# Side-chain swaps in a nanobody against XisI

Target, the bacterial XisI protein: MDKLESYRCCIQTLLEKYAQSKFLNNEAENQLFFDPIRNHYQLMRVGWKDLERIYYTVLHFDIKDGKIWLQHNATDVDVGQELMEMGVAQEDIVLGLHPAYKRPYTGYGIA

Starting binder, a 116-residue nanobody: QVQLVESGGGLVQPRGSLRLSCAASGFTSNIGLMSWYRQAPGKEREMVSTISRRGSLINYSDSVKGRFTISRDNAKNTVYLHMNSLKPEDTAVYYCNALSIYENPWGQGTQVTVSS

The two are predicted to dock like this:
């Protein structure tokens, strides 16, 4: 069996952790969007702080051709290192949030 | 010769408890994520719980939150699932999975039957 189902578990486990963040005053909520058929996985924050709209993607992962693509990261954490701790091979992590010419210099996969 | 061996399944009454174990052997690299899945007759296999190597990342399916607890003992390369407040809906074959850089095996499964 290939690693696809386990990689899905890694992504979901990571996103569930970040979805547990607390919000003071109930200003926003974390929303998880898992599409395991098409392999799109996203955490969003949605709400209001006074008159300011809170509406943005916190983390977005895809799985493409057996590799985990980090498409967006609004955290200050290197989530690739967390994936590697879970057993994801470093070459199977692609920093999609960088253009292709920068990826060879990241130490992660280049797709 | 990578192997996962589940044990601890059986027949139990509703509201009862069971402890499942899964011992890993033969891995050539550190084991990262360890997971429990289950499959009831006629249903797709579903994730039950996951735990990272250091135990810092743990996930539970909504159907088992508050009733099941996952833990691991890295010295024994063993993951556990403590199952409390069991319901007939928990009846399934429970499978262990482990992910490392080189290996991603499944166990053969252990039957848990909760009588109605």
């Amino acid at each position: 069996m290939d690693k696809l189902e386990s990689y899905r578990c890694c992504i979901q486990t990571l996103l569930e952790k970040y979805a547990q963040s607390k919000f003071l005053n109930n200003e926003a909520e974390n929303q998880l969007f898992f599409d395991p058929i098409r392999n799109h996985y996203q955490l969003m924050r949605v709400g209001w702080k006074d008159l300011e709209r809170i509406y943005y993607t916190v983390l977005h992962f895809d799985i493409k051709d057996g590799k985990i693509w980090l498409q967006h990261n609004a955290t200050d954490v290197d989530v690739g290192q967390e994936l590697m701790e879970m057993g994801v091979a470093q070459e199977d992590i692609v920093l999609g949030l960088h253009p292709a010419y920068k990826r060879p210099y990241t130490g992660y996969g280049i797709a | 010769q990578v192997q996962l061996v589940e044990s601890g399944g059986g027949l139990v009454q509703p509201r009862g408890s069971l402890r499942l174990s899964c011992a890993a052997s033969g891995f050539t690299s550190n084991i990262g994520l360890m997971s429990w899945y289950r499959q009831a007759p006629g249903k797709e296999r579903e994730m039950v719980s996951t735990i990272s190597r250091r135990g810092s990342l743990i996930n539970y399916s909504d159907s088992v939150k508050g009733r099941f607890t996952i833990s691991r003992d890295n010295a024994k390369n063993t993951v556990y699932l403590h199952m409390n407040s069991l319901k007939p809906e928990d009846t399934a074959v429970y499978y262990c999975n482990a992910l490392s850089i080189y290996e991603n095996p499944w166990g053969q499964g252990t039957q848990v039957t909760v009588s109605s």

The site comprised a helical stretch of the target from Asp2 to Lys17, a second bearing Glu82, Glu85 and Met86, and the loop Gly87–Ala89. The binder met it with all three complementarity-determining regions (CDRs) and some framework. Numbering is sequential along each chain and follows no antibody scheme.

Every structure and outcome here was computed, and none was measured. Each round modified the current lead, meaning the best design so far.

## Round 1

Asn59Tyr+Leu99Met changed a CDR2 residue touching target Thr13 and Glu16 and a CDR3 leucine lying against target Lys3, Ser6, Tyr7 and Gly87. When the pair was modeled, the complex was greatly destabilized. No reliable pose emerged, and neither swap could be singled out.

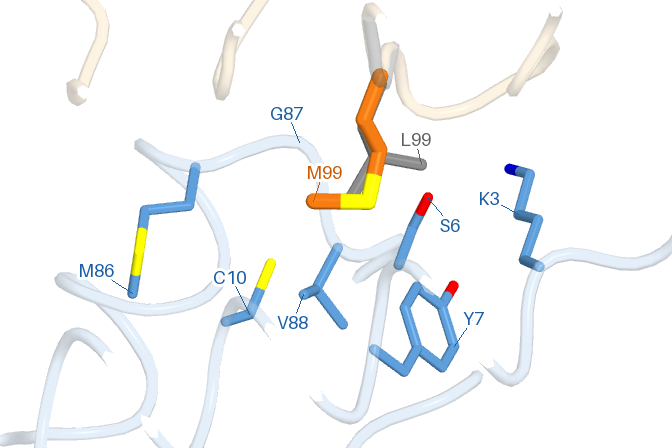
Leu99Met overlaid on the earlier pose near target Ser6, Tyr7 and Gly87, with the old side chain gray, the new one orange and target residues blue. Throughout, dashed lines are the polar contacts of just the one model drawn; the description keeps to bonds found in a majority of the models.

## Round 2

Gly32Asp+Ser52Asp+Tyr102Asn altered one residue in each CDR; these grazed target Glu85–Gly87, Met86 and Lys3, respectively. Compared with the current lead, the variant showed a large loss of predicted affinity. Its placement was uncertain, but new carboxylates near target Glu85 may have been repelled.

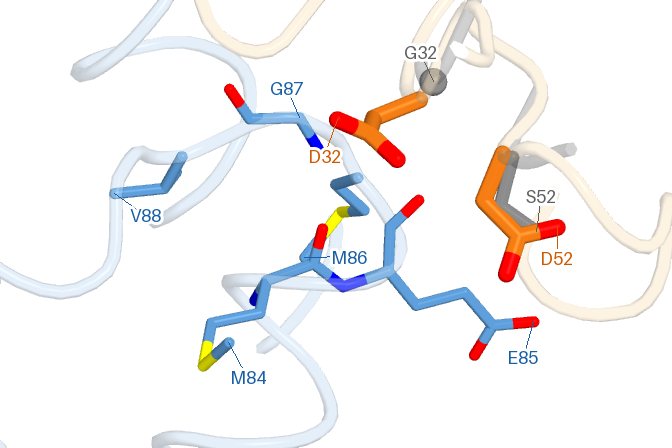
Gly32Asp and Ser52Asp overlaid on the earlier pose beside target Glu85, Met86 and Gly87.

## Round 3

Leu57Met replaced a CDR2 leucine resting against target Lys17 and Met86. Predicted binding far surpassed that of the current lead, and the swap was kept. Methionine retained both contacts and added target Leu14 and Glu82. Its longer, unbranched chain probably reached further between the two helices.

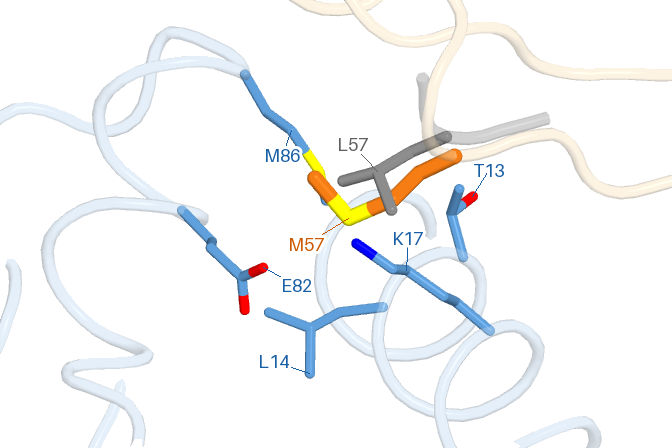
Leu57Met among target Leu14, Lys17, Glu82 and Met86.

## Round 4

Asn97Gln+Leu99His changed two CDR3 residues: the asparagine hydrogen-bonded to target Ser6, and the leucine contacted Ser6, Tyr7 and Gly87. Computed affinity was much lower than the current lead's. No dependable pose was found; a longer amide and a polar ring could each have disturbed the fit around target Ser6.

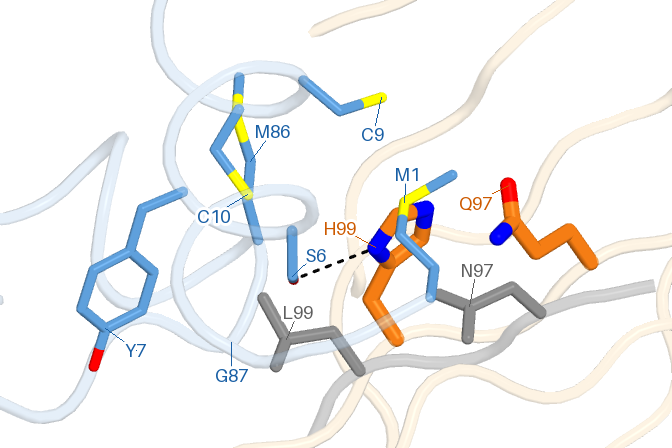
Asn97Gln and Leu99His near target Ser6, Tyr7 and Gly87.

## Round 5

Leu99Phe alone put an aromatic ring in place of the leucine against target Ser6, Tyr7 and Gly87. The modeled complex was strongly destabilized.

Phenylalanine kept those neighbors and added target Cys10, while new contacts formed elsewhere with target Met1 and Thr13. However, binder Asn97 lost its hydrogen bond to Ser6, Tyr37 left Glu5, and Thr50 left Cys9. The ring apparently shifted the whole interface, at a cost the new contacts did not repay.

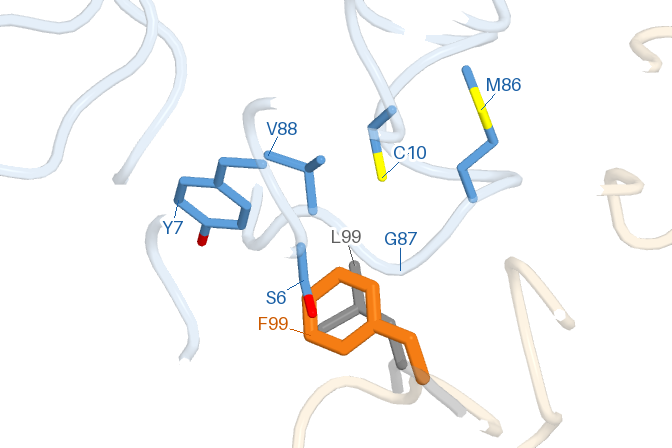
Leu99Phe beside target Ser6, Tyr7, Cys10 and Gly87.

## Round 6

Ser56Glu+Ile58Asn+Leu99Thr combined swaps at two CDR2 residues skimming target Lys17 and Thr13 with another at the leucine beside target Tyr7. The variant showed a steep drop in predicted affinity and could not be placed reliably. Small, polar threonine may have filled the leucine's space poorly, though its effect was not isolated.

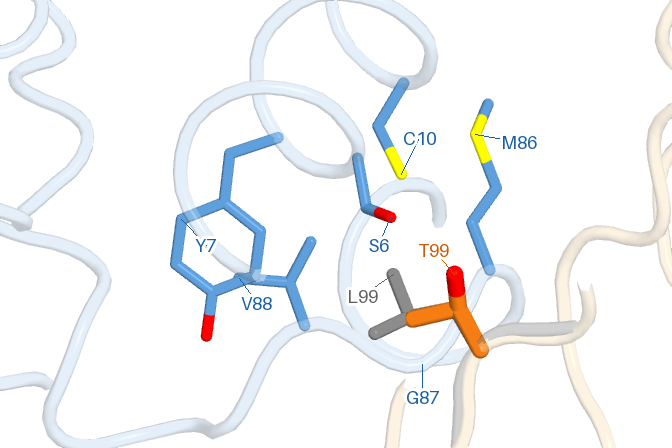
Leu99Thr overlaid on the earlier pose near target Ser6, Tyr7 and Gly87.

## Round 7

Arg53Leu+Ser100Thr+Asn104His changed two residues on the fringes of target Glu85 and Gly87, plus a CDR3 asparagine hydrogen-bonded to target Ser6. Predicted binding fell far behind the current lead's. The pose was unresolved, leaving loss of that hydrogen bond as only one possible cause.

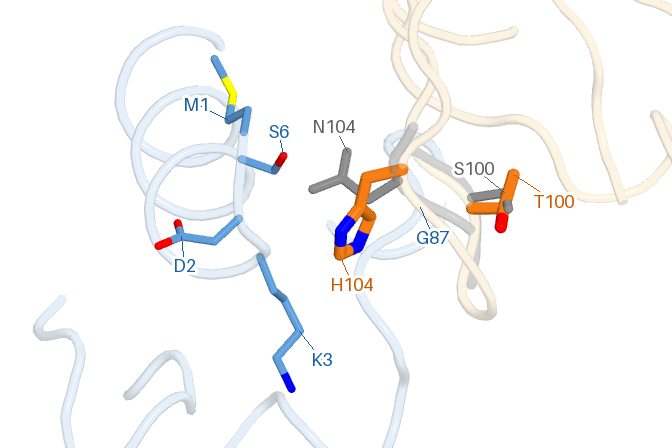
Ser100Thr and Asn104His near target Lys3, Ser6 and Gly87.

## Round 8

Met57Leu+Leu99Phe+Ile101Ala altered the methionine between the target helices, the leucine beside target Tyr7, and a CDR3 isoleucine touching target Ala89. Computed affinity was far lower, with no trustworthy pose. The first two swaps had each been the poorer choice in single comparisons, so little could be inferred about alanine.

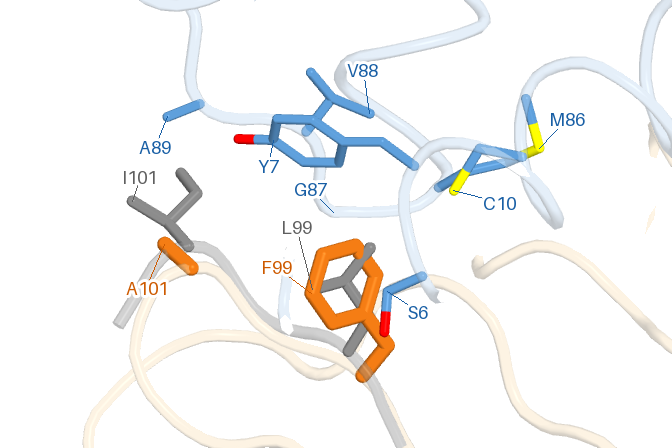
Leu99Phe and Ile101Ala near target Tyr7, Gly87 and Ala89.

## Round 9

Asn30Asp+Leu33Val+Ile101Pro changed two CDR1 residues and the isoleucine against target Ala89. Binder Asn30 had no persistent partner, whereas Leu33 touched target Cys9, Cys10 and Met86, sharing a backbone hydrogen bond with the last. The modeled complex was stabilized, and all three swaps were carried forward.

Valine gave up Cys9 but kept the rest, and aspartate stayed out of contact. Proline touched target Gly87 and Ala89, and its backbone hydrogen-bonded to Lys3. Binder Trp106 gained contact with target Glu5, while Thr50 traded its hydrogen bond to Thr13 for packing. Proline may have stiffened CDR3 in a suitable shape, but credit belonged to the set.

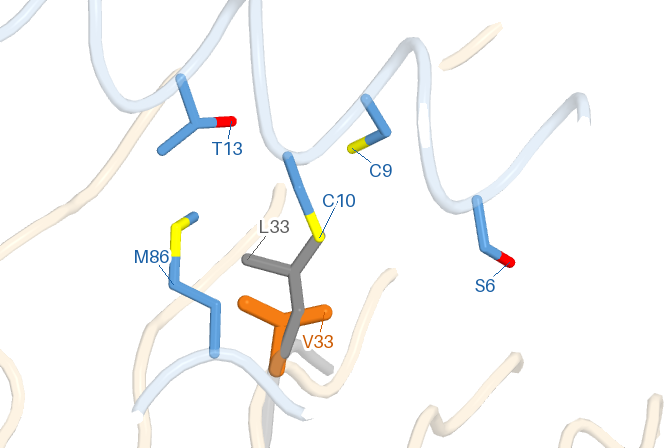
Leu33Val near target Cys9, Cys10 and Met86.

## Round 10

Ser35Asn+Thr50Leu+Ile58Met replaced a CDR1 serine brushing target Cys9, a CDR2 threonine against Cys9 and Thr13, and an isoleucine now without a steady partner. Relative to the current lead, the variant lost predicted affinity.

The swapped positions kept their contacts. Binder Met47 reached target Cys9 and Asn59 hydrogen-bonded to Thr13 and Glu16, but Asn59 lost its packing against Glu16 and Trp106 left Glu5. Extra bulk near Cys9 may have nudged the binder aside.

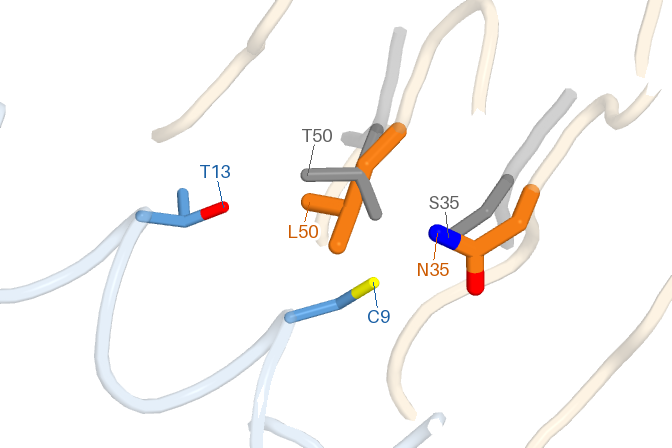
Ser35Asn and Thr50Leu facing target Cys9 and Thr13.

## Round 11

Ser35Asn+Ile58Val again changed the serine at the edge of target Cys9 and the non-contacting isoleucine. Predicted binding trailed the current lead's by a wide margin. Neither new residue gained a partner, while binder Tyr37 and Arg45 lost their contact and salt bridge with target Glu5, and Pro101 left Gly87. Asparagine, common to this round and the last, was a plausible but unproven cause.

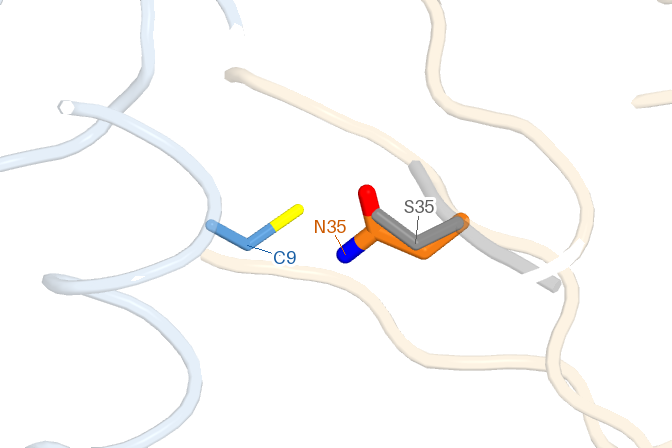
Ser35Asn beside target Cys9.

## Round 12

Arg53Gln removed the charge from a CDR2 residue that only grazed target Glu85. Computed affinity was much lower. Glutamine grazed the same residue, but the salt bridge from binder Arg45 to target Glu5 disappeared. Arginine may have attracted Glu85 at a distance, although the local contacts did not explain so large an effect.

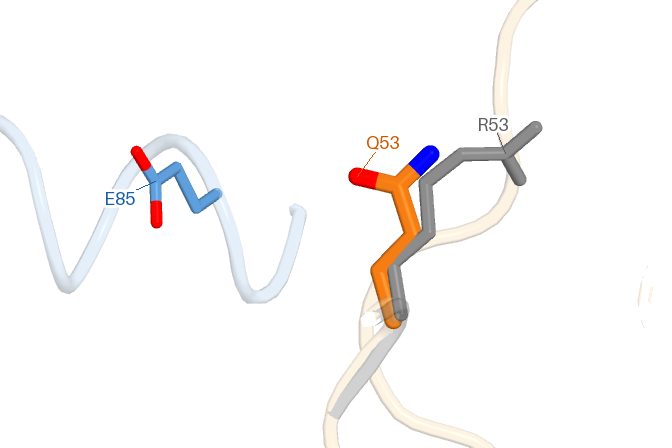
Arg53Gln near target Glu85.

## Round 13

Ser100Thr+Tyr102Glu changed two CDR3 residues lightly touching target Lys3, with the serine also near Gly87. When the pair was modeled, the complex was stabilized, and the variant became the current lead. Threonine kept the same light contacts and glutamate made no lasting ones, so contacts did not account for the gain. Loop shape or long-range attraction to Lys3 may have contributed.

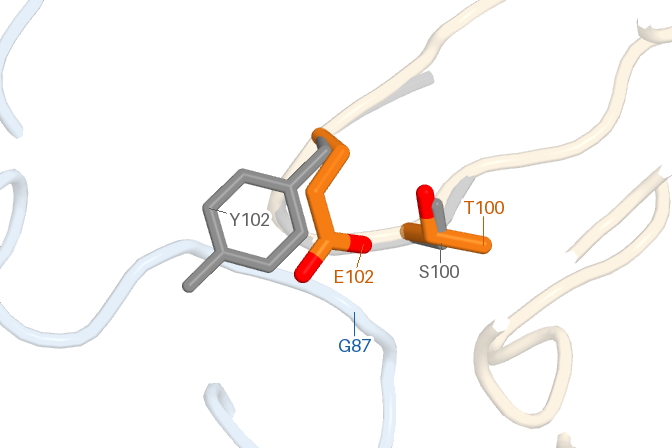
Ser100Thr and Tyr102Glu with target Gly87.

## Round 14

Gly32Thr+Asn97Gly replaced the glycine skirting target Glu85–Gly87 and the asparagine bonded to target Ser6. The variant showed a large loss of predicted affinity and no well-defined pose. Threonine may have crowded the target, and glycine had no side chain to supply the hydrogen bond.

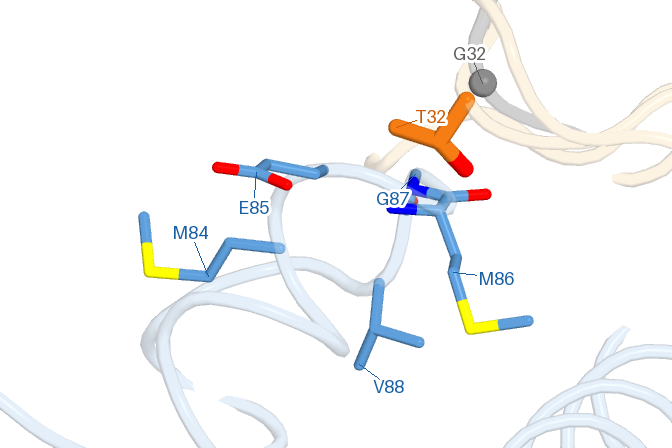
Gly32Thr overlaid on the earlier pose beside target Glu85, Met86 and Gly87.

## Round 15

Gly32Asp+Asn97Thr revisited the same residues, next to target Glu85–Gly87 and Ser6. Predicted binding lagged far behind the current lead's, and the pose remained uncertain. Aspartate added bulk and charge near Glu85, while threonine may have been too short to reach Ser6.

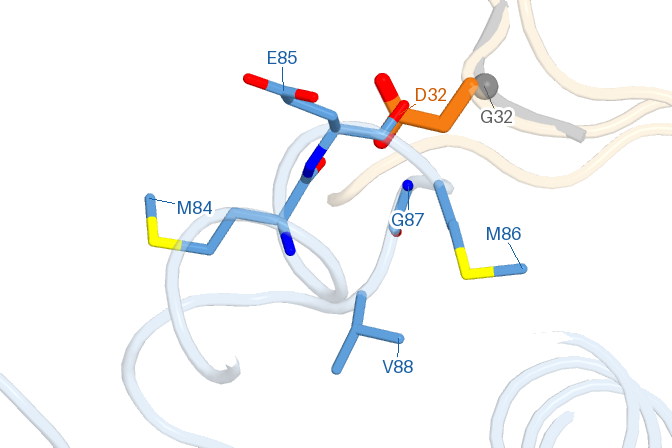
Gly32Asp overlaid on the earlier pose beside target Glu85, Met86 and Gly87.

## Round 16

Leu99Phe+Pro101Ile changed the leucine against target Ser6, Tyr7 and Gly87 and the proline contacting Lys3, Gly87 and Ala89. Computed affinity was far lower, and no convincing pose formed. Phenylalanine had been costly by itself, so this did not establish the proline's value.

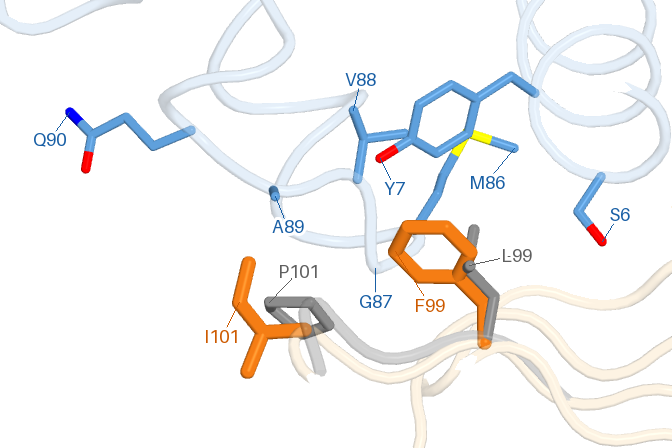
Leu99Phe and Pro101Ile overlaid on the earlier pose near target Tyr7, Gly87 and Ala89.

## Round 17

Leu99Ala trimmed the side chain lying against target Ser6, Tyr7 and Gly87 to a methyl group. The modeled complex was severely destabilized, with no settled pose. Since both larger and smaller residues had now fared poorly alone, this spot probably required leucine's particular size and shape.

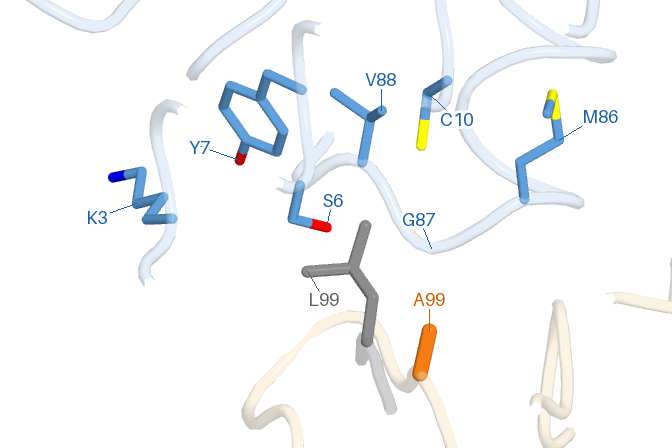
Leu99Ala near target Ser6, Tyr7 and Gly87.

## Round 18

Val33Leu+Met57Leu restored two starting residues. The valine had touched and backbone-bonded to target Met86, and the methionine had contacted Leu14, Lys17 and Met86. Compared with the current lead, the variant lost predicted affinity.

Binder Leu33 reached target Cys9 and Cys10, Tyr37 gained Cys9, and Thr50 hydrogen-bonded to Thr13, but Leu57 missed Leu14. In keeping with round 3, that hydrophobic contact may have outweighed the additions.

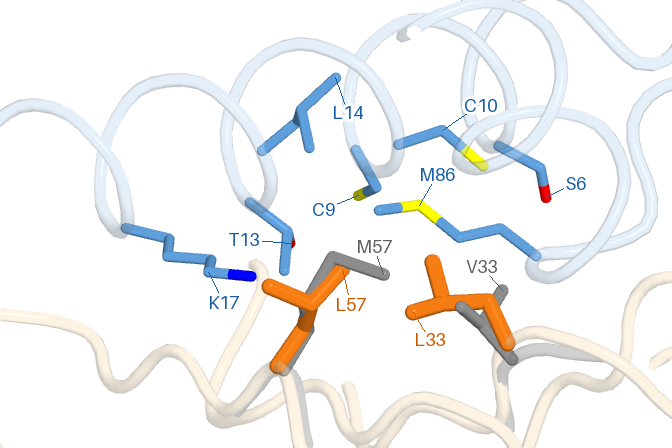
Val33Leu and Met57Leu among target Cys9, Cys10, Leu14, Lys17 and Met86.

## Round 19

Gly32Ser+Asn104Gln enlarged the glycine near target Glu85–Gly87 and the asparagine that touched target Lys3 and hydrogen-bonded to Ser6. Predicted binding fell well short of the current lead's, a large loss that left no reliable pose. Either small addition might have upset a close fit.

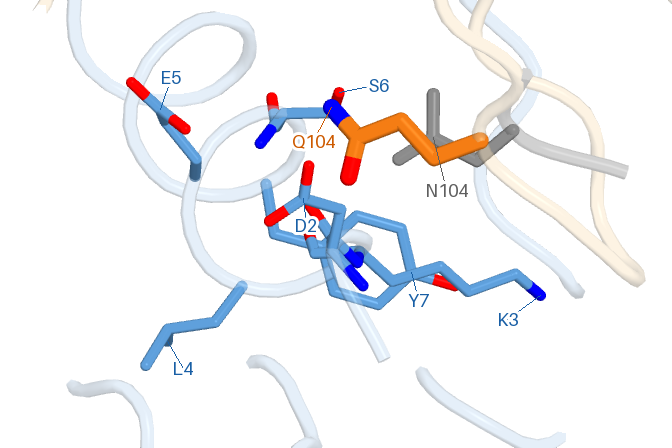
Asn104Gln overlaid on the earlier pose near target Lys3 and Ser6.

## The final design and the target's preferences

The best design came from round 13 and carried Asn30Asp+Leu33Val+Leu57Met+Ser100Thr+Ile101Pro+Tyr102Glu. Its predicted binding far exceeded that of the starting binder, and its interface was modeled with confidence.

Final sequence: QVQLVESGGGLVQPRGSLRLSCAASGFTSDIGVMSWYRQAPGKEREMVSTISRRGSMINYSDSVKGRFTISRDNAKNTVYLHMNSLKPEDTAVYYCNALTPEENPWGQGTQVTVSS

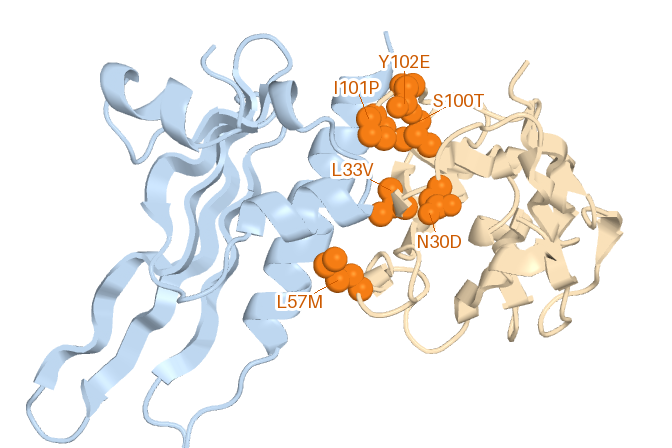
The final complex, with the target pale blue, the binder pale orange and side chains differing from the start as orange spheres.

The predictions favored two well-fitted hydrophobic residues in the binder: a flexible methionine at 57, reaching target Leu14, Lys17 and Met86, and a leucine at 99, against target Ser6, Tyr7 and Gly87. These had the clearest support from single swaps, along with the positive charge of binder Arg53 near target Glu85.

Around them, the favored design used short amides at binder 97 and 104 to bond with target Ser6, and another at 59 for Thr13. Binder Val33 and Pro101 made backbone hydrogen bonds to target Met86 and Lys3, and Thr50 met Cys9. Framework Tyr37, Arg45 and Trp106 held target Glu5. Val33, Pro101, Asp30, Thr100 and Glu102 earned their places only in combination.

The predictions argued against resizing binder Leu99, neutralizing Arg53 or loosening the hold on target Glu5. Less certainly, because the swaps came in groups, they disfavored any tested side chain at binder Gly32, added bulk at 35 or 50, and replacement of Asn97 or Asn104.